The starting design was a 63-residue minibinder that laid its first strand and second helix against an archaeal dCTP deaminase.

Target sequence: MALLSDGDIRRSLAKGELRIEPFDEKNLTPNGYDVTIEEILIPSSNTRTTQGIARIPPATRFAVSTRESVGLGPHIAGQLWLRTTWARRGVLAAFGMIDAGFSGTLTFGALNAGSDVLELPVGERFAQIVFLSLESPSSETYEKRSGTYQGQRGVTLERP

Starting binder sequence: GASFVIEYNGIKLYFPDATEEEVREAIRKFAKDNGFTPAQEKQALELALQQYEKAKKGIIVSQ

Predicted starting complex, target first:
């Protein structure tokens, strides 16, 4: 597997092997793409914040959904890394991979494990996606593997 | 197993093929090292296990 640089990401976008919509140049990093908070849900209080600032009490779980919709071809997987800003403010994150063939927005589960109320603004960057090229195309795409979410269509690349 | 990341306070734990017990042990270690209250540890564990089950199914989707 190889980690895609910013140039590799741009080339993959141009070839249709990767989709990031909307794409903002300011969110492209040397070896990844920073995704933007669209919505914050606090399940314990059933609170949704779609603009402004969510105030998340200590020891409170929350979810973040992204503004960006991403599409990964069968040769590309993704990893997620919480931005240092939120890690230093006491956010605990637990992320799986973004499987090859995934298409859609992302939802992240997290916890305010700090001692203070966390102020989390909609529109801020939350996590970085790093993209990994697979040595060969995935034999099972996200859509085929995860029947529960079959309403999301992955990027379809025909096999040679 | 599942490829899985748990992050807190500048510490990142990457598991290329995580088991449930490895996830539980990681949360216990974070709780001990960072002085989590029982409530914080419970919430961290519930979050990690919920996200781990989604990762095993390959599920990262919008709500």
């Amino acid at each position: 597997m190889a980690l895609l640089s910013d140039g590799d990401i741009r080339r993959s976008l141009a070839k249709g092997e990767l989709r990031i919509e909307p794409f903002d140049e300011k969110n492209l990093t040397p070896n990844g793409y920073d995704v933007t908070i669209e919505e914050i849900l606090i399940p314990s209080s059933n609170t949704r914040t779609t603009q402004g600032i969510a105030r998340i009490p200590p020891a409170t779980r929350f979810a973040v959904s992204t503004r960006e919709s991403v599409g990964l071809g069968p040769h590309i997987a993704g990893q997620l890394w919480l931005r240092t800003t939120w890690a230093r403010r006491g956010v605990l994150a637990a992320f799986g991979m973004i499987d090859a063939g995934f298409s859609g927005t992302l939802t992240f589960g997290a916890l305010n494990a700090g001692s203070d109320v966390l102020e989390l603004p909609v529109g801020e960057r939350f996590a970085q996606i790093v993209f990994l090229s697979l040595e060969s195309p995935s034999s099972e795409t996200y859509e085929k593997r995860s029947g529960t979410y079959q309403g999301q269509r992955g990027v379809t690349l025909e096999r040679p | 197993g599942a490829s899985f990341v748990i992050e807190y306070n500048g510490i990142k734990l990457y598991f290329p093929d995580a088991t449930e017990e490895e996830v539980r042990e990681a949360i216990r270690k974070f709780a001990k090292d960072n002085g989590f209250t029982p409530a914080q540890e419970k919430q961290a564990l519930e979050l990690a296990l919920q996200q781990y089950e989604k990762a095993k199914k390959g599920i990262i989707v919008s709500q």

Binder V5 and E7 formed backbone hydrogen bonds with target F95 and A93, while binder Y8 and F36 covered target L92 and A113. From the second helix, L47 rested on target G109–L111 and E46 formed a salt bridge with target R61. Near the binder's C-terminus, V61 hydrogen-bonded to target T107. All structures and outcomes described here were computed, not measured, with effects judged at the predicted interface.

## Trial 1: Y8→I + F36→L

Given the binder mutations Y8→I + F36→L, the model expected diminished binding. Y8 had lain against target G90–L92 and hydrogen-bonded to the A113 backbone, with binder F36 alongside. The variant could not be placed reliably, but smaller aliphatic side chains may have covered this patch less well. The starting design was retained.

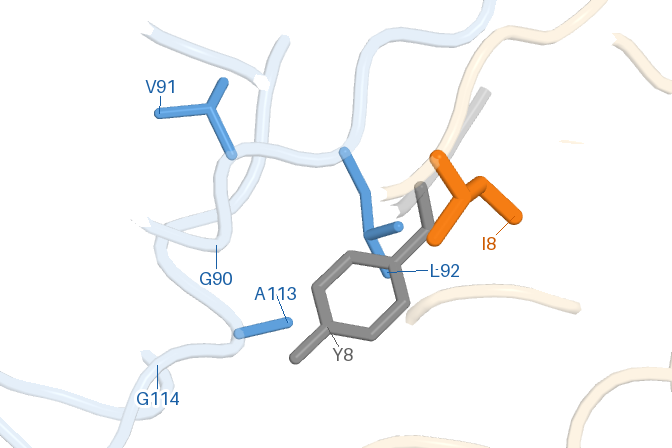
Y8→I near target G90, V91, L92 and A113, with the old side chain gray, the new one orange and target residues blue. These views use one predicted model apiece and draw its polar contacts as dashes; the text counts only contacts that most of the models share.

## Trial 2: E7→Q + Q50→E

Here E7→Q + Q50→E raised predicted binding, giving the best design so far. Q7 added a hydrogen bond to the target L80 backbone and contact with F95, plausibly because an amide can donate hydrogen bonds that a carboxylate cannot. E50 turned a marginal contact with target R61 into a salt bridge. Either could have outweighed binder I60 losing contact with target G96 and M97.

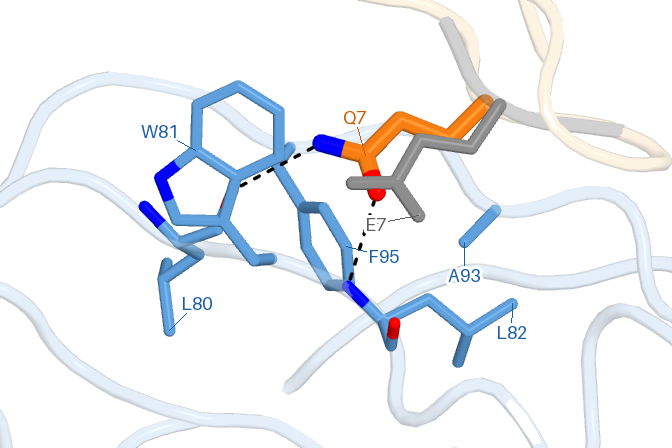
E7→Q among target L80, W81, L82, A93 and F95.

## Trial 3: F4→Y + L47→K

Our calculations indicated that F4→Y + L47→K strongly disfavored complex formation, and the pair was discarded. F4 had only grazed target F95 and G96, whereas L47 had sat on target A94, G109 and A110. No dependable pose emerged, though placing a charge on that nonpolar surface was a likely cost.

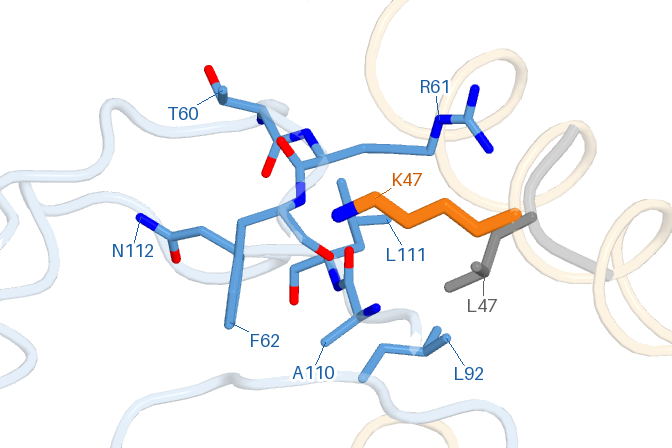
L47→K, overlaid on the earlier design's pose, near target R61, L92, A110 and L111.

## Trial 4: Q43→A + I60→S

The Q43→A + I60→S variant was predicted to bind better and was carried forward. A43 gave up glutamine's hydrogen bond to target R61 but still touched L111. Binder E46 now leaned against target R61, perhaps using the vacated space. S60 brushed target M97 and D99, where I60 had lacked a stable contact, and binder V61 reached target I98.

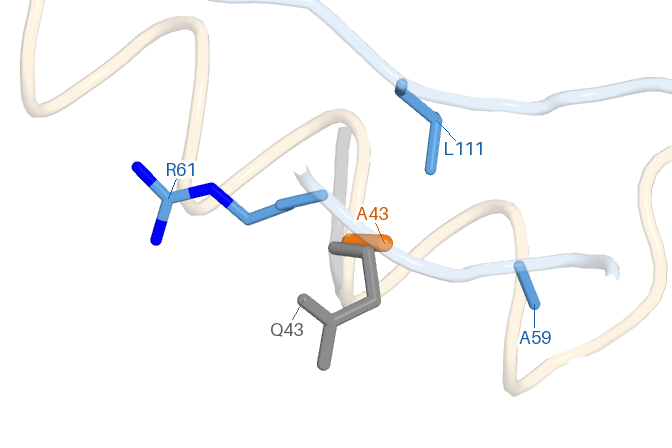
Q43→A beside target A59, R61 and L111.

## Trial 5: K54→R

In essence, K54→R moved predicted binding neither up nor down, and it was not kept. Lysine had scarcely reached target E158 and arginine found no lasting partner, suggesting that neither contributed much.

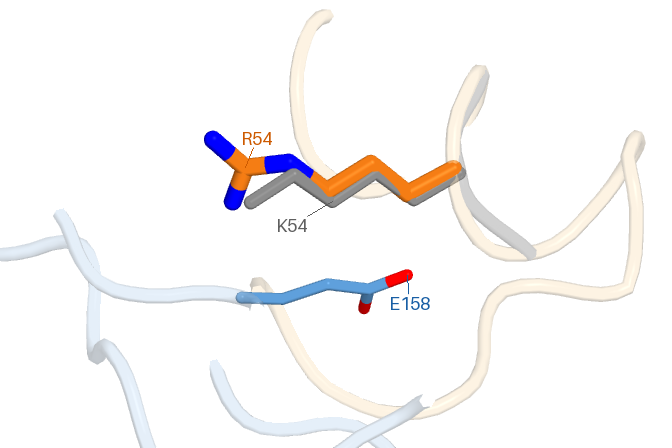
K54→R near target E158.

## Trial 6: P16→K

Given P16→K, the model expected improved binding, and this became the best design so far. Neither residue touched the target consistently at this stage, and binder V61 lost target I98, so the contacts did not explain the gain. Replacing proline restores a backbone NH, which may have suited the binder's second strand.

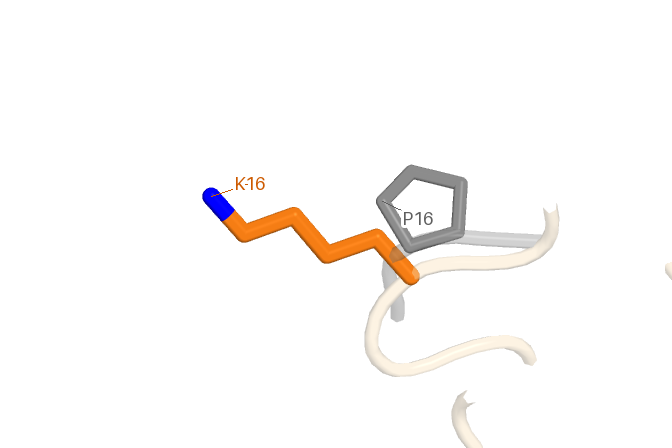
P16→K, with no target residue close enough to be drawn.

## Trial 7: Q40→M + A43→D + I59→Y

Here Q40→M + A43→D + I59→Y sharply lowered predicted binding and was rejected. M40 traded a hydrogen bond to the target A113 backbone for packing against A59, L111 and A113. D43 set a carboxylate against nonpolar target L111, while position 59 stayed off the interface. The lost bond or the poorly solvated charge may have outweighed new packing by binder S60 and V61.

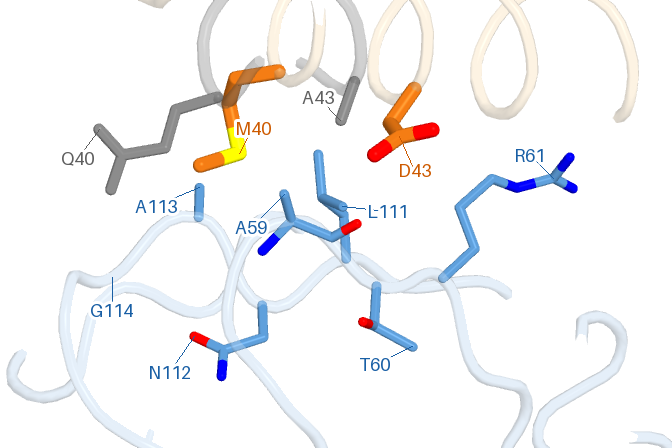
Q40→M + A43→D near target A59, R61, L111 and A113.

## Trial 8: Q7→E + Q63→S

Our calculations indicated that Q7→E + Q63→S disfavored complex formation, so neither was kept. E7 lost the hydrogen bond to the target L80 backbone and the packing against W81 and F95, and binder V5 also stopped packing against target F95. Position 63 touched the target only lightly in either form, making position 7 the likelier cause.

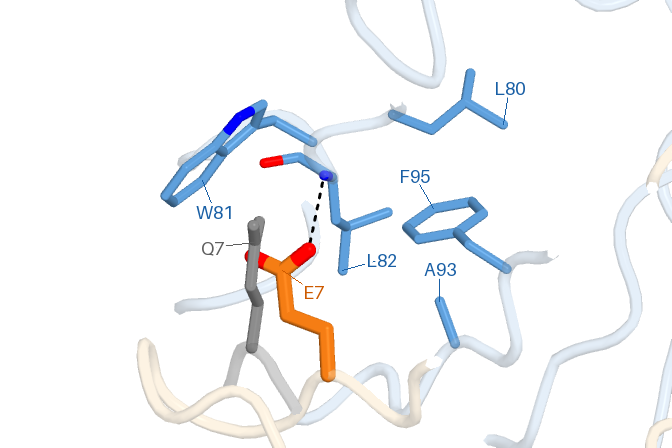
Q7→E among target L80, W81, L82, A93 and F95.

## Trial 9: V5→W

V5→W pushed predicted binding steeply downward, and valine was retained. Tryptophan preserved the backbone pairing with target F95 and reached Q79, G96 and M97, but binder Q7 lost its hydrogen bond to target L80. The bulky ring may have crowded its neighbor on the same face of the strand.

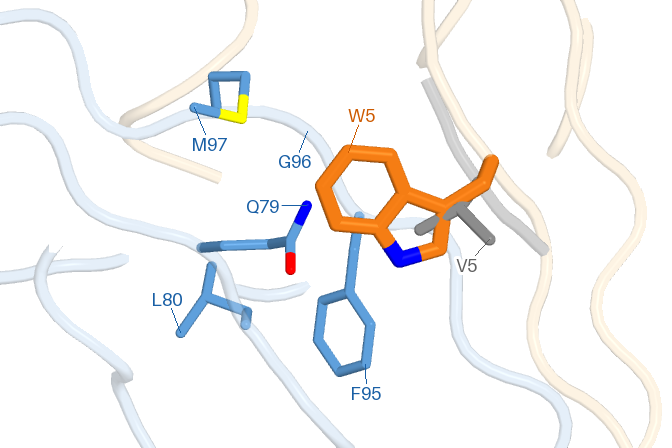
V5→W beside target Q79, L80, F95, G96 and M97.

## Trial 10: A44→M + E46→L

Given A44→M + E46→L, the model expected essentially unaltered binding, and the pair was not adopted. M44 settled against target L92, which alanine had hardly reached. L46 still lay against target R61 but could not form the salt bridge. The effects may have cancelled, or both may have been small.

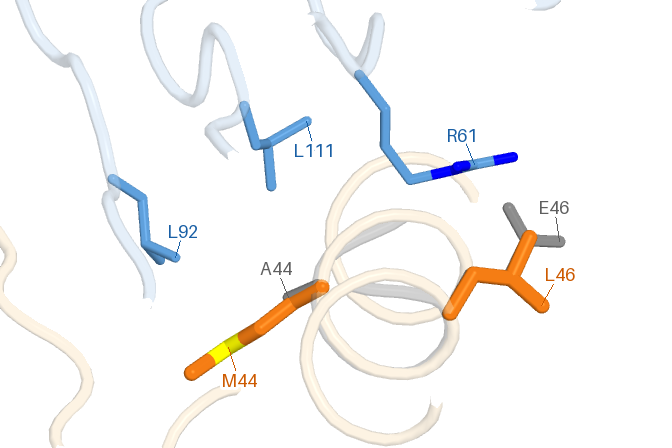
A44→M + E46→L near target R61, L92 and L111.

## Trial 11: A39→V

Here A39→V kept predicted binding steady and was set aside. Both side chains merely skimmed target A59, so the added nonpolar bulk apparently found little to cover.

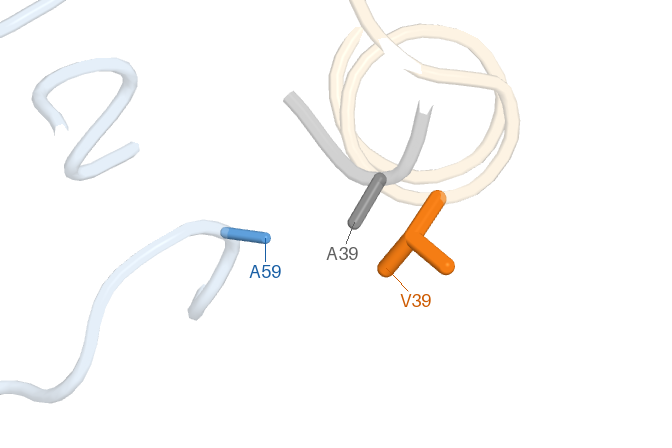
A39→V beside target A59.

## Trial 12: Q7→E + S60→T

Our calculations indicated that Q7→E + S60→T made complex formation less favorable, and both were dropped. Position 60 exchanged target F102 for D99. E7 again lost the contacts with target L80, W81 and F95, consistent with a charge being poorly suited to this site.

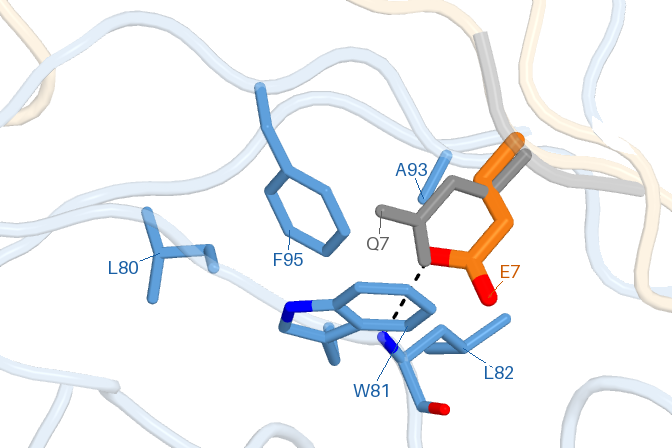
Q7→E with target L80, W81, L82, A93 and F95.

## Trial 13: S3→D + A55→S + G58→N

The S3→D + A55→S + G58→N variant bound better in the model and became the best design so far. D3 gained faint contact with target G96 and M97, as did S55 with target G96. Position 58 lost its light touch on target D99, and binder V61 left target G96. These small changes offered no clear explanation, and no mutation could be credited alone.

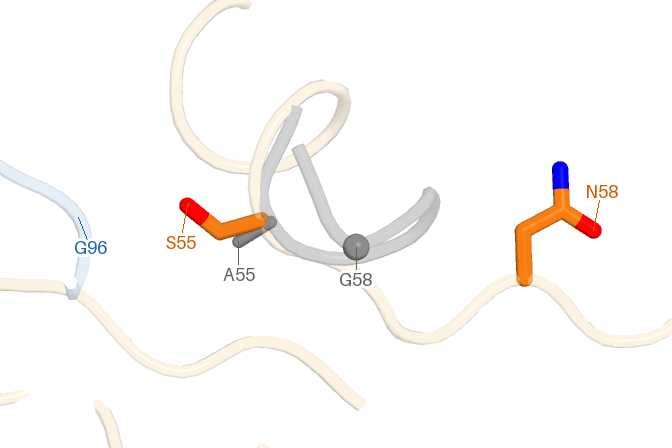
G58→N + A55→S near target G96, with the old binder overlaid on the new pose.

## Trial 14: D17→G

Overall, D17→G left predicted binding about where it was, and aspartate was kept. Glycine preserved the backbone hydrogen bond to target R153 but lost the packing and salt bridge. Binder E22 formed its own salt bridge with that arginine, possibly compensating.

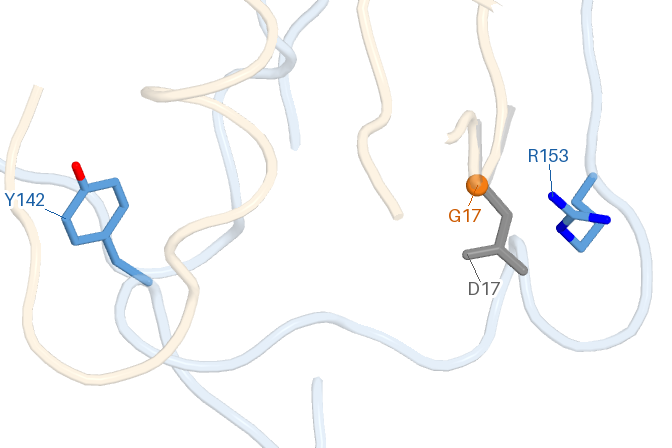
D17→G near target Y142 and R153.

## Trial 15: K16→A + K54→I + S55→D

Given K16→A + K54→I + S55→D, the model expected diminished binding, and the set was rejected. In the best design so far, K16 lay against target K144 and paired with G154 through its backbone; A16 did neither. I54 lost only a glancing contact with target T107, and position 55 still grazed target G96. The loss at position 16 seemed the likeliest cause, although it was not isolated.

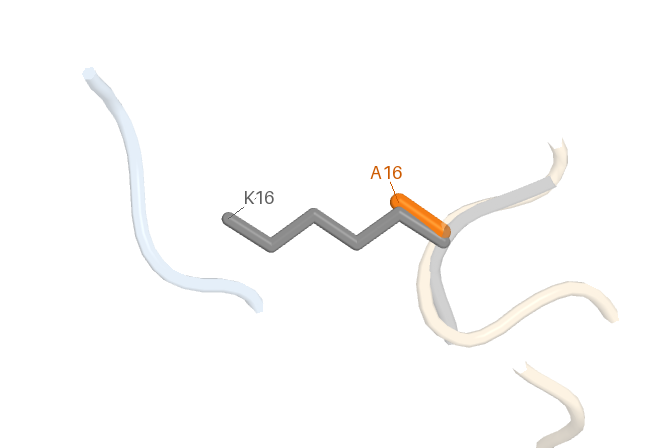
K16→A, with the old binder overlaid on the new pose and no target residue near enough to be drawn.

## Trial 16: K12→L + Q51→V

Here K12→L + Q51→V lowered predicted binding and was not carried forward. L12 stayed against target W81 but lost the backbone pairing with E158, while the shorter V51 kept target A94 but no longer reached F95. The binder also shifted, so these losses may have reflected its repositioning as well as the side chains themselves.

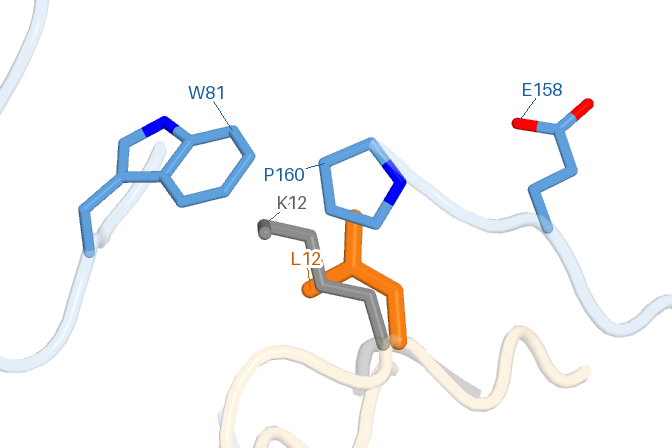
K12→L near target W81, E158 and P160.

## Trial 17: Q7→E + D17→N

Our calculations indicated that Q7→E + D17→N disfavored complex formation, and neither was kept. E7 once more lost the contacts with target L80, W81 and F95. N17 still touched target R153, but without the salt bridge or backbone hydrogen bond. Because glycine had been tolerated there, position 7 was the more probable cause.

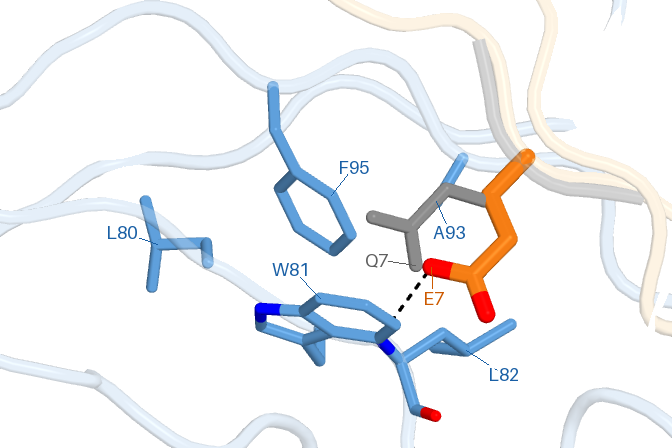
Q7→E beside target L80, W81, L82, A93 and F95.

## The final design

The best design overall came from trial 13 and carried S3→D + E7→Q + P16→K + Q43→A + Q50→E + A55→S + G58→N + I60→S. It was predicted to bind far better than the starting design, with a confidently modelled interface.

Final binder sequence: GADFVIQYNGIKLYFKDATEEEVREAIRKFAKDNGFTPAQEKAALELALEQYEKSKKNISVSQ

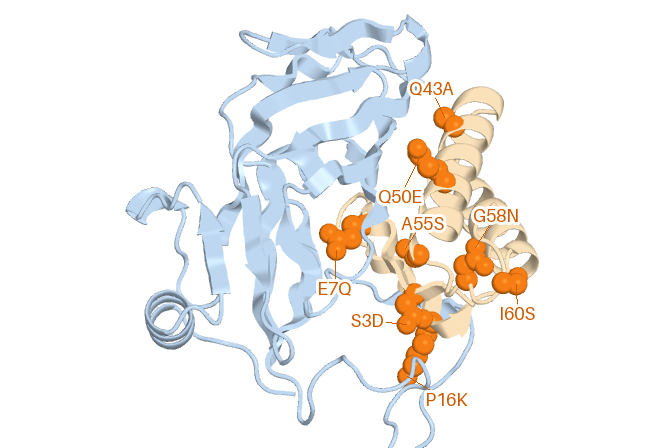
The whole final complex, with the target pale blue, the binder pale orange and side chains that differ from the start as orange spheres.

The predictions favored a binder that paired its backbone with the target on both sides of a hairpin: V5 and Q7 with target F95 and A93, and K12, Y14 and K16 with target E158, T156 and G154. Position 5 suited a compact nonpolar side chain, and position 16 suited lysine over proline. Combined mutations suggested a neutral amide at 7, lysine at 12, and aromatics at 8 and 36 over target L92. Nonpolar binder I11, L13, F15, A26 and F30 covered target V155 and L157 but were never varied.

Along the second helix, again judging from combined mutations, the favored arrangement had Q40 bonding to the target A113 backbone, a small A43 against target L111, nonpolar L47 and a long Q51 over target A94, and glutamate within reach of target R61. The predictions argued against tryptophan at 5 and, less directly, against glutamate at 7 or charges at 43 and 47. Extra packing offered no predicted gain in variants that paid for it with the hydrogen bonds to the target L80 or A113 backbone.